The surface covered by the binder was made largely of loops, bordered by a short stretch of helix and a strand. It belonged to a killer toxin Kp4 domain-containing protein from an unclassified Pseudogymnoascus. All structures and binding outcomes here were predictions, with no experimental support.

Target sequence: MRFSFPTIAVVALGACHATALGINCRGSSNCAGGVSAMSDIADAMDQGIADGNGDRFYDTGAQMACSRTIVAGWVCAFWQFADAKGTLQDGRNYVRSLQNHDCVNCGSVPLAPGNPDVTTGALTVNFVTDACCVPGPTANWCYC

Starting 92-residue minibinder: SKAEGDRLLRQFKLALALLRKALAKYNEGPEPKEDFNALADILKFAMQTQLAELKKEKKEAKSGKEKQDAKDQIKELKGQMKEFNEIEAASQ

This is the structural model for those sequences.
């Protein structure tokens, strides 16, 4: 005999099957144009930290690092939702979580422990039309 | 420019490798199939767009070197497009 949850709980919220969206690899359909963009973002942040900019602070929505796509546009990292903000080093730590989650190009990871919905504040890597920086002609990534 | 064209050729090479990995999972369900199709559509468009740009650069070249660079890049891109067509056919 399987455990059944009482119908009362189903009436309350059991019929709502939209669960919290925790750590995920979702993004724009244009994320498919990234070529290992998450790795580029990590490399760009690593370069900024190596340059001594690990304490550089980024407000909500400010881009930290960008990777070219093979179409028009970019994949960039930025704080998203609520009042999410932090340093370049903080961003790099959350990008590590996305890499450990096997996100190849795009994704979002909540800042709060316990894997809550990303709308509680997140580090997001996603497609944007305009990047904060332009790498040289042979390079595929840069940091801001 | 030649540098930008060489960068894109390098990125297309990496994208083709990713497309082969996605092909290996193509028949495992709807999500892996959608992943393959999305990358294939974007890569096909990007390669076709770059081919048109390289043909324009070849036509408008001001020196023999610029013309030869465009010709060399067109040759490499056409080889990549042949490889793409083989991967796409294998998914059918």
């Amino acid at each position: 005999m399987r455990f059944s949850f009482p119908t009362i709980a189903v009436v309350a919220l059991g019929a709502c099957h939209a669960t919290a969206l925790g750590i995920n690899c979702r993004g724009s359909s244009n994320c498919a144009g990234g070529v290992s963009a998450m790795s580029d973002i990590a490399d760009a942040m690593d370069q900024g930290i190596a340059d001594g900019n690990g304490d550089r602070f980024y407000d909500t929505g400010a881009q930290m690092a960008c990777s070219r796509t093979i179409v028009a546009g970019w994949v960039c990292a930025f704080w998203q939702f609520a009042d999410a903000k932090g340093t370049l080093q903080d961003g790099r730590n959350y990008v590590r979580s996305l890499q450990n989650h096997d996100c190849v190009n795009c994704g979002s990871v909540p800042l709060a422990p316990g894997n809550p919905d990303v709308t509680t504040g997140a580090l997001t890597v996603n497609f944007v039309t305009d990047a904060c920086c332009v790498p040289g002609p042979t390079a595929n990534w840069c940091y801001c | 420019s030649k540098a930008e064209g060489d960068r894109l050729l390098r990125q297309f090479k990496l994208a083709l490798a990713l497309l082969r990995k996605a092909l290996a999972k193509y028949n495992e369900g709807p999500e892996p199939k959608e992943d393959f199709n999305a990358l294939a559509d974007i890569l096909k468009f990007a390669m076709q767009t770059q081919l048109a740009e390289l043909k324009k650069e070849k036509k408008e070249a001001k020196s023999g070197k610029e013309k030869q660079d465009a010709k060399d890049q067109i040759k490499e891109l056409k080889g990549q497009m042949k490889e793409f067509n083989e991967i796409e056919a294998a998914s059918q």

The binder met this surface with its first two helices. Each design was made by mutating the best binder so far, called the parent.

The first design changed leucine 14, which lay in helix 1 against target Val35, to lysine. Under this mutation, predicted affinity moved sharply upward, and the design became the parent. Lys14 still touched Val35, so its methylene chain may have preserved the packing while its charged tip suited the solvent.

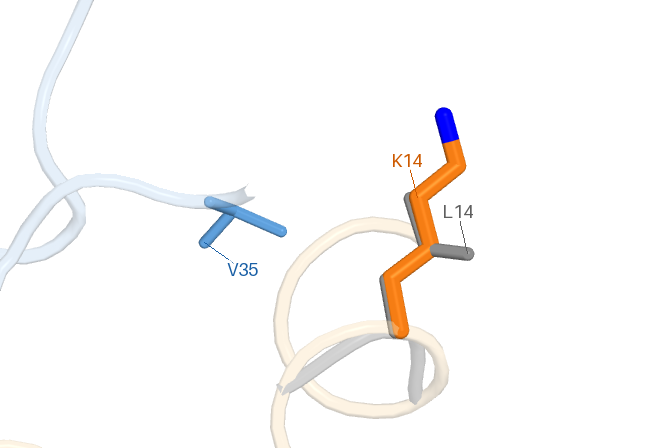
Leucine 14 to lysine, with the old side chain in gray, the new one in orange and target Val35 in blue. The close-ups each come from a single predicted structure, whose polar contacts are dashed; the text goes by what most predictions agree on, which may be fewer bonds.

Leucine 43, resting on target Ile70 from helix 2, was changed to tryptophan. This was predicted to be highly unfavorable for binding. The binder could not be placed reliably, perhaps because the indole was too large for the space.

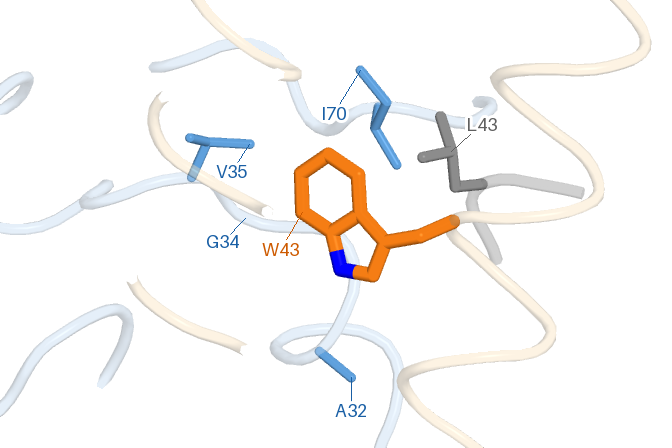
Leucine 43 to tryptophan, with target Ala32, Gly34, Val35 and Ile70.

Glutamate 4 to tyrosine altered a helix 1 residue that leaned on target Pro137. The variant's computed affinity decreased greatly. Tyr4 only grazed Pro137, and binder Phe45 lost target Val71, suggesting a disturbance that reached both helices.

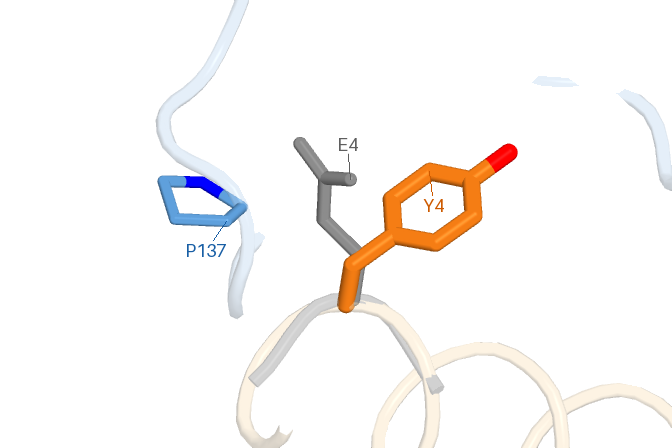
Glutamate 4 to tyrosine, beside target Pro137.

Arginine 7 in helix 1 was changed to glutamine. The arginine lay against target Thr138, Ala139, Asn140 and the like-charged Arg68, and hydrogen-bonded to Asn140 and the Pro137 backbone. With this mutation made, the parent was expected to be much the better binder. No dependable binding mode emerged, possibly because the shorter glutamine could not span those contacts.

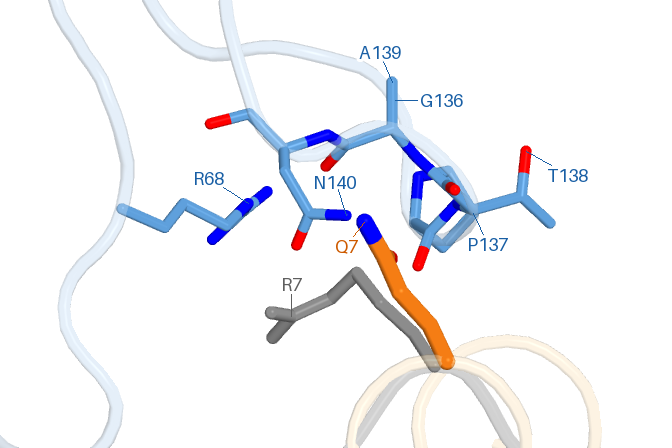
Arginine 7 to glutamine, overlaid on the parent's pose, with target Arg68 and Gly136 through Asn140.

Lysine 14 to tyrosine replaced a side chain touching target Val35. The prediction was for a far poorer binder than the parent. Its placement was uncertain, and a rigid ring may have fitted this site less well than a flexible, charged chain.

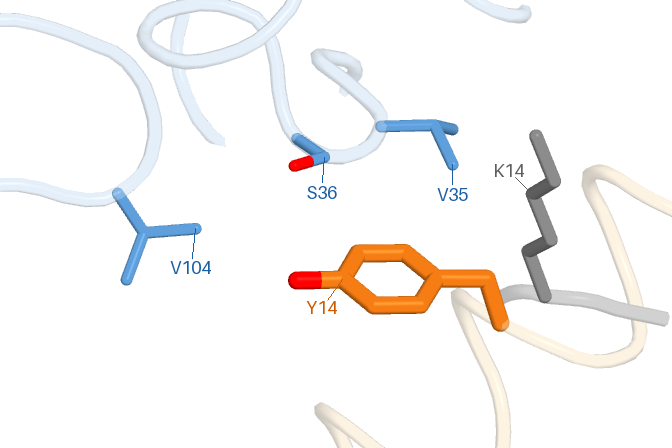
Lysine 14 to tyrosine, with target Val35, Ser36 and Val104.

Alanine 38 in helix 2, which just brushed target Ala32, was changed to tyrosine. Under this mutation, modelled affinity moved steeply downward. The ring made fuller contact with Ala32, but binder Gln11 lost its hydrogen bond to target Asn140, so the added bulk may have shifted the binder.

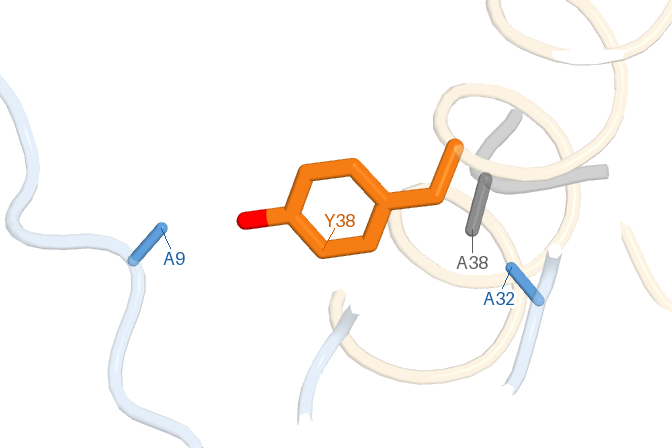
Alanine 38 to tyrosine, with target Ala9 and Ala32.

One design combined glutamine 11 to glutamate, alanine 17 to valine and aspartate 69 to asparagine. Gln11 in helix 1 touched and hydrogen-bonded to target Asn140, whereas Ala17 (helix 1) and Asp69 (helix 3) made no lasting target contact. The set was predicted to be unfavorable for binding. Glu11 kept both interactions but sat near target Asp40. Repulsion was a plausible cause, although the mutations were not separated.

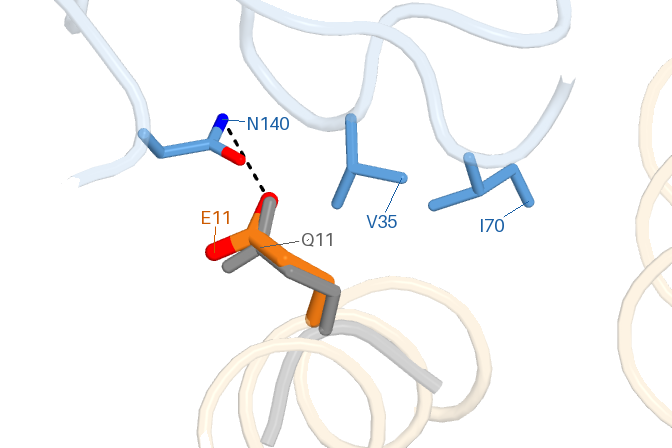
Glutamine 11 to glutamate, with target Val35, Ile70 and Asn140.

Phenylalanine 45, which met target Val71 from helix 2, was changed to isoleucine. The variant's predicted affinity was roughly maintained, and the parent was kept. Ile45 made no stable target contact, and the hydrogen bond from binder Gln11 to target Asn140 disappeared, so neither interaction seemed indispensable.

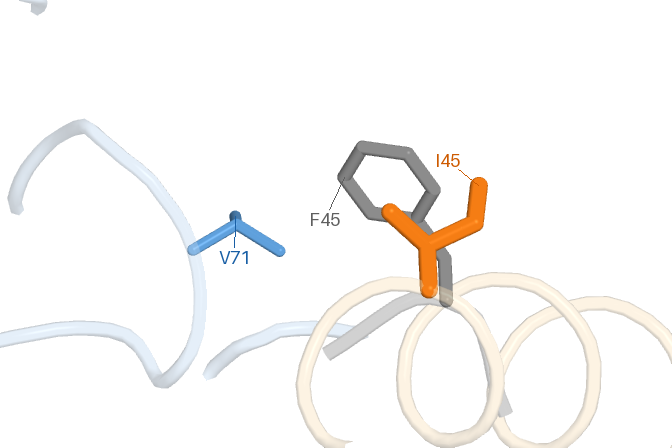
Phenylalanine 45 to isoleucine, with target Val71.

Alanine 15 to glutamate altered a helix 1 residue in light contact with target Val35. Once this change was made, the parent was predicted to be the better binder by far. The variant found no reliable placement, perhaps because a larger, charged group was forced against a nonpolar patch.

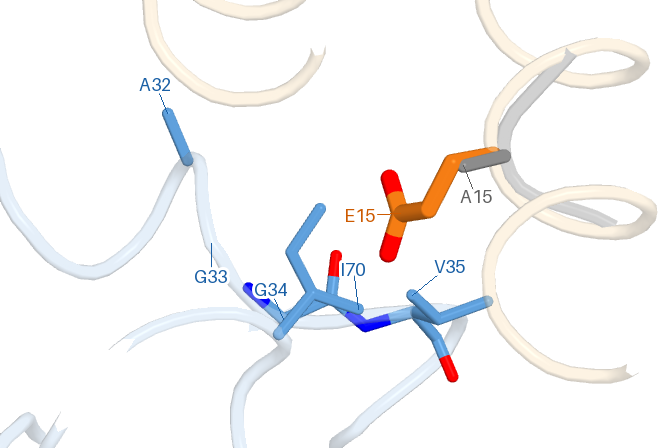
Alanine 15 to glutamate, overlaid on the parent's pose, with target Ala32 through Val35 and Ile70.

Leucine 39 in helix 2, which skimmed target Ala32, was changed to methionine. This gave a likely better binder in the model, and it became the parent. Met39 touched Ala32 just as lightly, but binder Gln11 gained contact with target Val35. The flexible methionine may have let the helices settle differently.

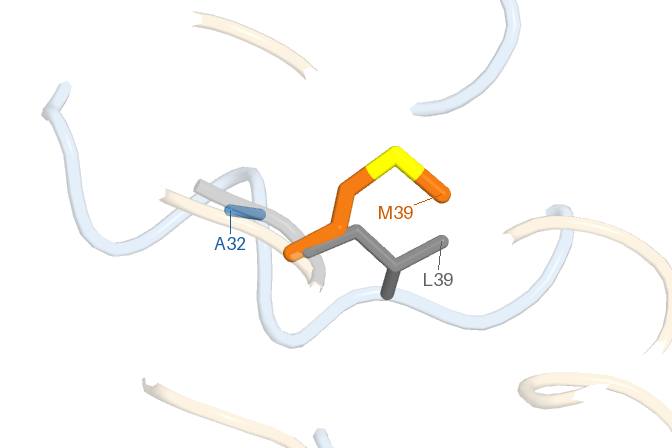
Leucine 39 to methionine, beside target Ala32.

Arginine 7, in contact with target Arg68 and the loop from Pro137 to Asn140, was changed to histidine. Under this mutation, computed affinity moved downward. His7 lay along Thr138 to Asn140, hydrogen-bonding to Asn140 and the Thr138 backbone, but missed Arg68 and Pro137. Binder Ala3, Arg10 and Gln11 each lost a contact too, suggesting that histidine was only a partial substitute.

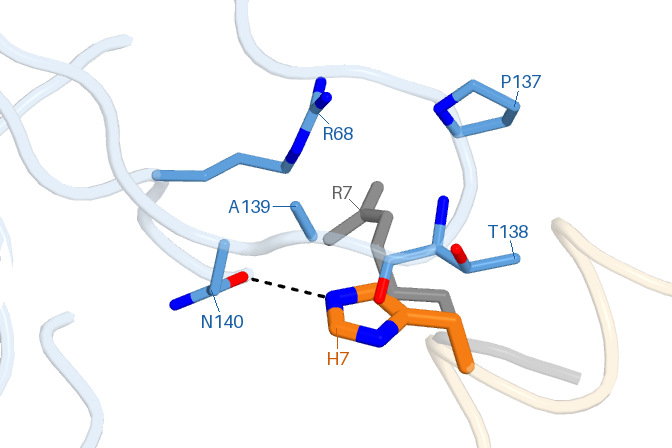
Arginine 7 to histidine, with target Arg68 and Pro137 through Asn140.

Proline 32 to alanine, alanine 40 to lysine and leucine 43 to tyrosine were made together in helix 2. Of the old residues, only Leu43 steadily touched the target, at Ile70. The combination was predicted to be favorable for binding, and all three were carried forward. Tyr43 retained Ile70 while binder Ile42 lost it, and the other two new residues formed no stable contacts. These contacts did not explain the gain, and no single mutation could be credited.

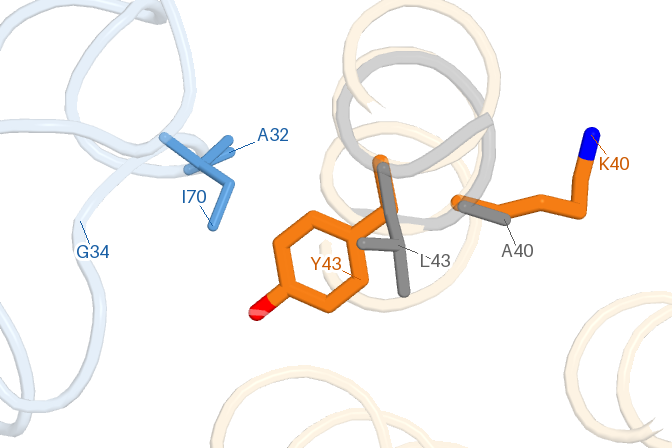
Leucine 43 to tyrosine and alanine 40 to lysine, with target Ala32, Gly34 and Ile70.

Another design joined phenylalanine 12 to tyrosine, proline 30 to arginine and tyrosine 43 to glutamine. Phe12 in helix 1 and Tyr43 both rested on target Ile70, while Pro30 in helix 2 had no regular target partner. The variant's modelled affinity decreased greatly. Its position on the target was unresolved. Weaker hydrophobic cover of Ile70 was one possible reason, but any of the three could have contributed.

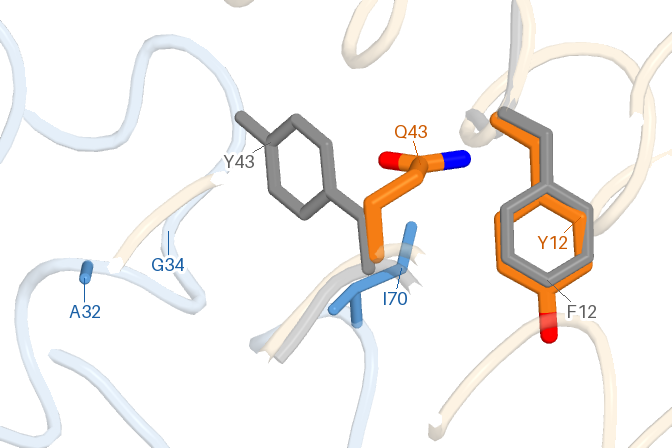
Tyrosine 43 to glutamine and phenylalanine 12 to tyrosine, overlaid on the parent's pose, with target Ala32, Gly34 and Ile70.

Glutamate 34 to aspartate shortened a helix 2 residue with no persistent target contact. With this mutation in place, the parent was expected to be about matched as a binder, and it was retained. Asp34 also stayed clear of the target, which probably explained the indifference.

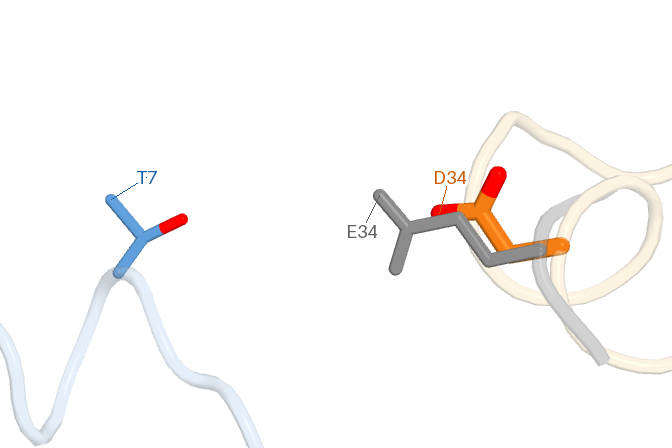
Glutamate 34 to aspartate, with target Thr7.

Arginine 7 to isoleucine replaced the side chain hydrogen-bonded to target Pro137 and Asn140. The model indicated a much poorer binder than the parent. Ile7 touched only Pro137. Binder Gln11 gained a hydrogen bond to the target Arg68 backbone, but binder Ala3 lost target Pro137, and binder Ile42 lost target Gly33 and Val71. A short nonpolar residue apparently could not hold the loop.

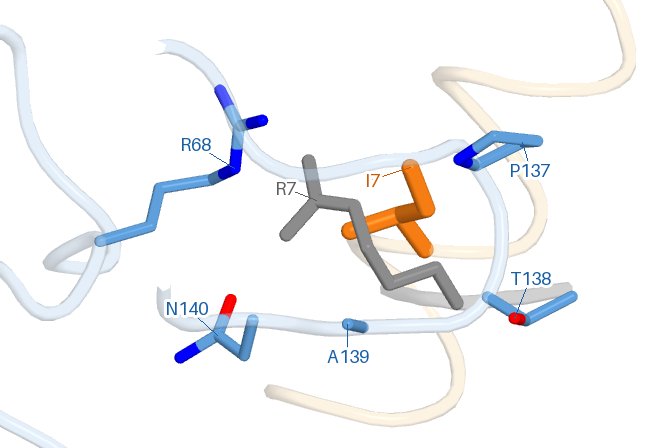
Arginine 7 to isoleucine, with target Arg68 and Pro137 through Asn140.

Glutamate 34, still without a steady target partner, was changed to tyrosine. Under this mutation, predicted affinity hardly moved, and the parent stood. The ring gained no lasting contact, consistent with a position outside the interface.

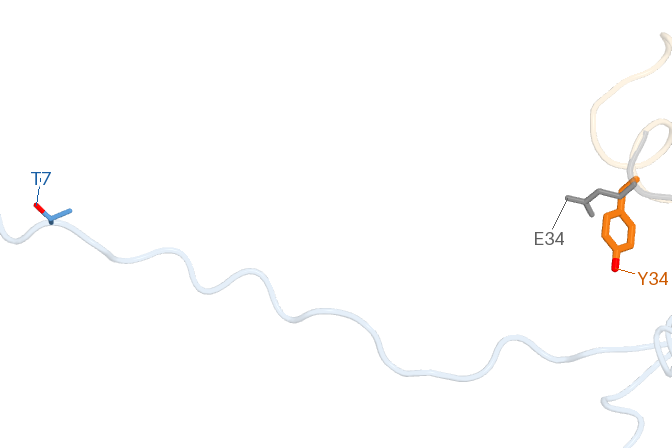
Glutamate 34 to tyrosine, with target Thr7.

Alanine 15, now lightly touching target Val35 and Ile70, was changed to aspartate. This was computed to be strongly unfavorable for binding. No trustworthy placement resulted. As with glutamate, a carboxylate was probably ill suited to these hydrophobic neighbors.

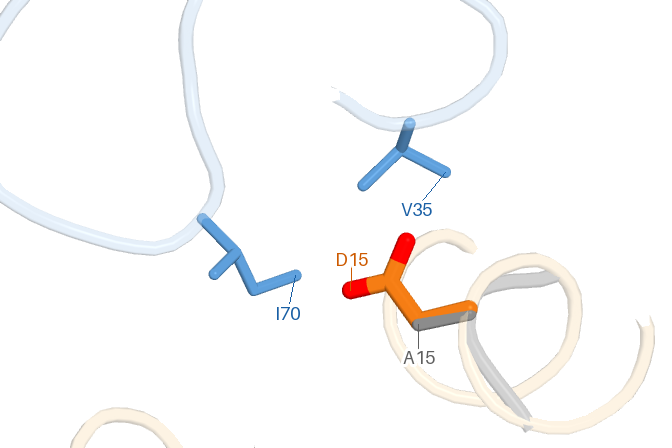
Alanine 15 to aspartate, overlaid on the parent's pose, with target Val35 and Ile70.

The best design overall carried leucine 14 to lysine, proline 32 to alanine, leucine 39 to methionine, alanine 40 to lysine and leucine 43 to tyrosine. It was predicted to bind far better than the starting design, with a confidently modelled interface.

Final sequence: SKAEGDRLLRQFKKALALLRKALAKYNEGPEAKEDFNAMKDIYKFAMQTQLAELKKEKKEAKSGKEKQDAKDQIKELKGQMKEFNEIEAASQ

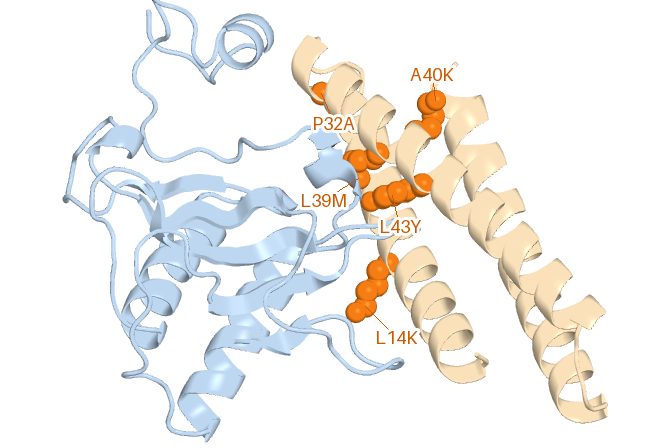
The final complex, with the target in pale blue, the binder in pale orange and side chains differing from the start as orange spheres.

The predictions favored a binder that engaged two parts of this target. At the target loop from Pro137 to Asn140, they preferred a long hydrogen-bond donor, binder Arg7, over glutamine, histidine or isoleucine, despite the nearby target Arg68. Binder Ala3, Glu4, Arg10 and Gln11 completed that region. Over target Val35, Ile70 and Val71, the best design placed its largely nonpolar Phe12, Leu18, Ile42, Tyr43, Phe45 and Ala46, although position 45 tolerated isoleucine. Nearby, the predictions favored flexible lysine at binder position 14, small alanine at 15 and methionine at 39. They disfavored acidic residues at 15 and possibly 11, tyrosine at 4, 14 or 38, and tryptophan at 43.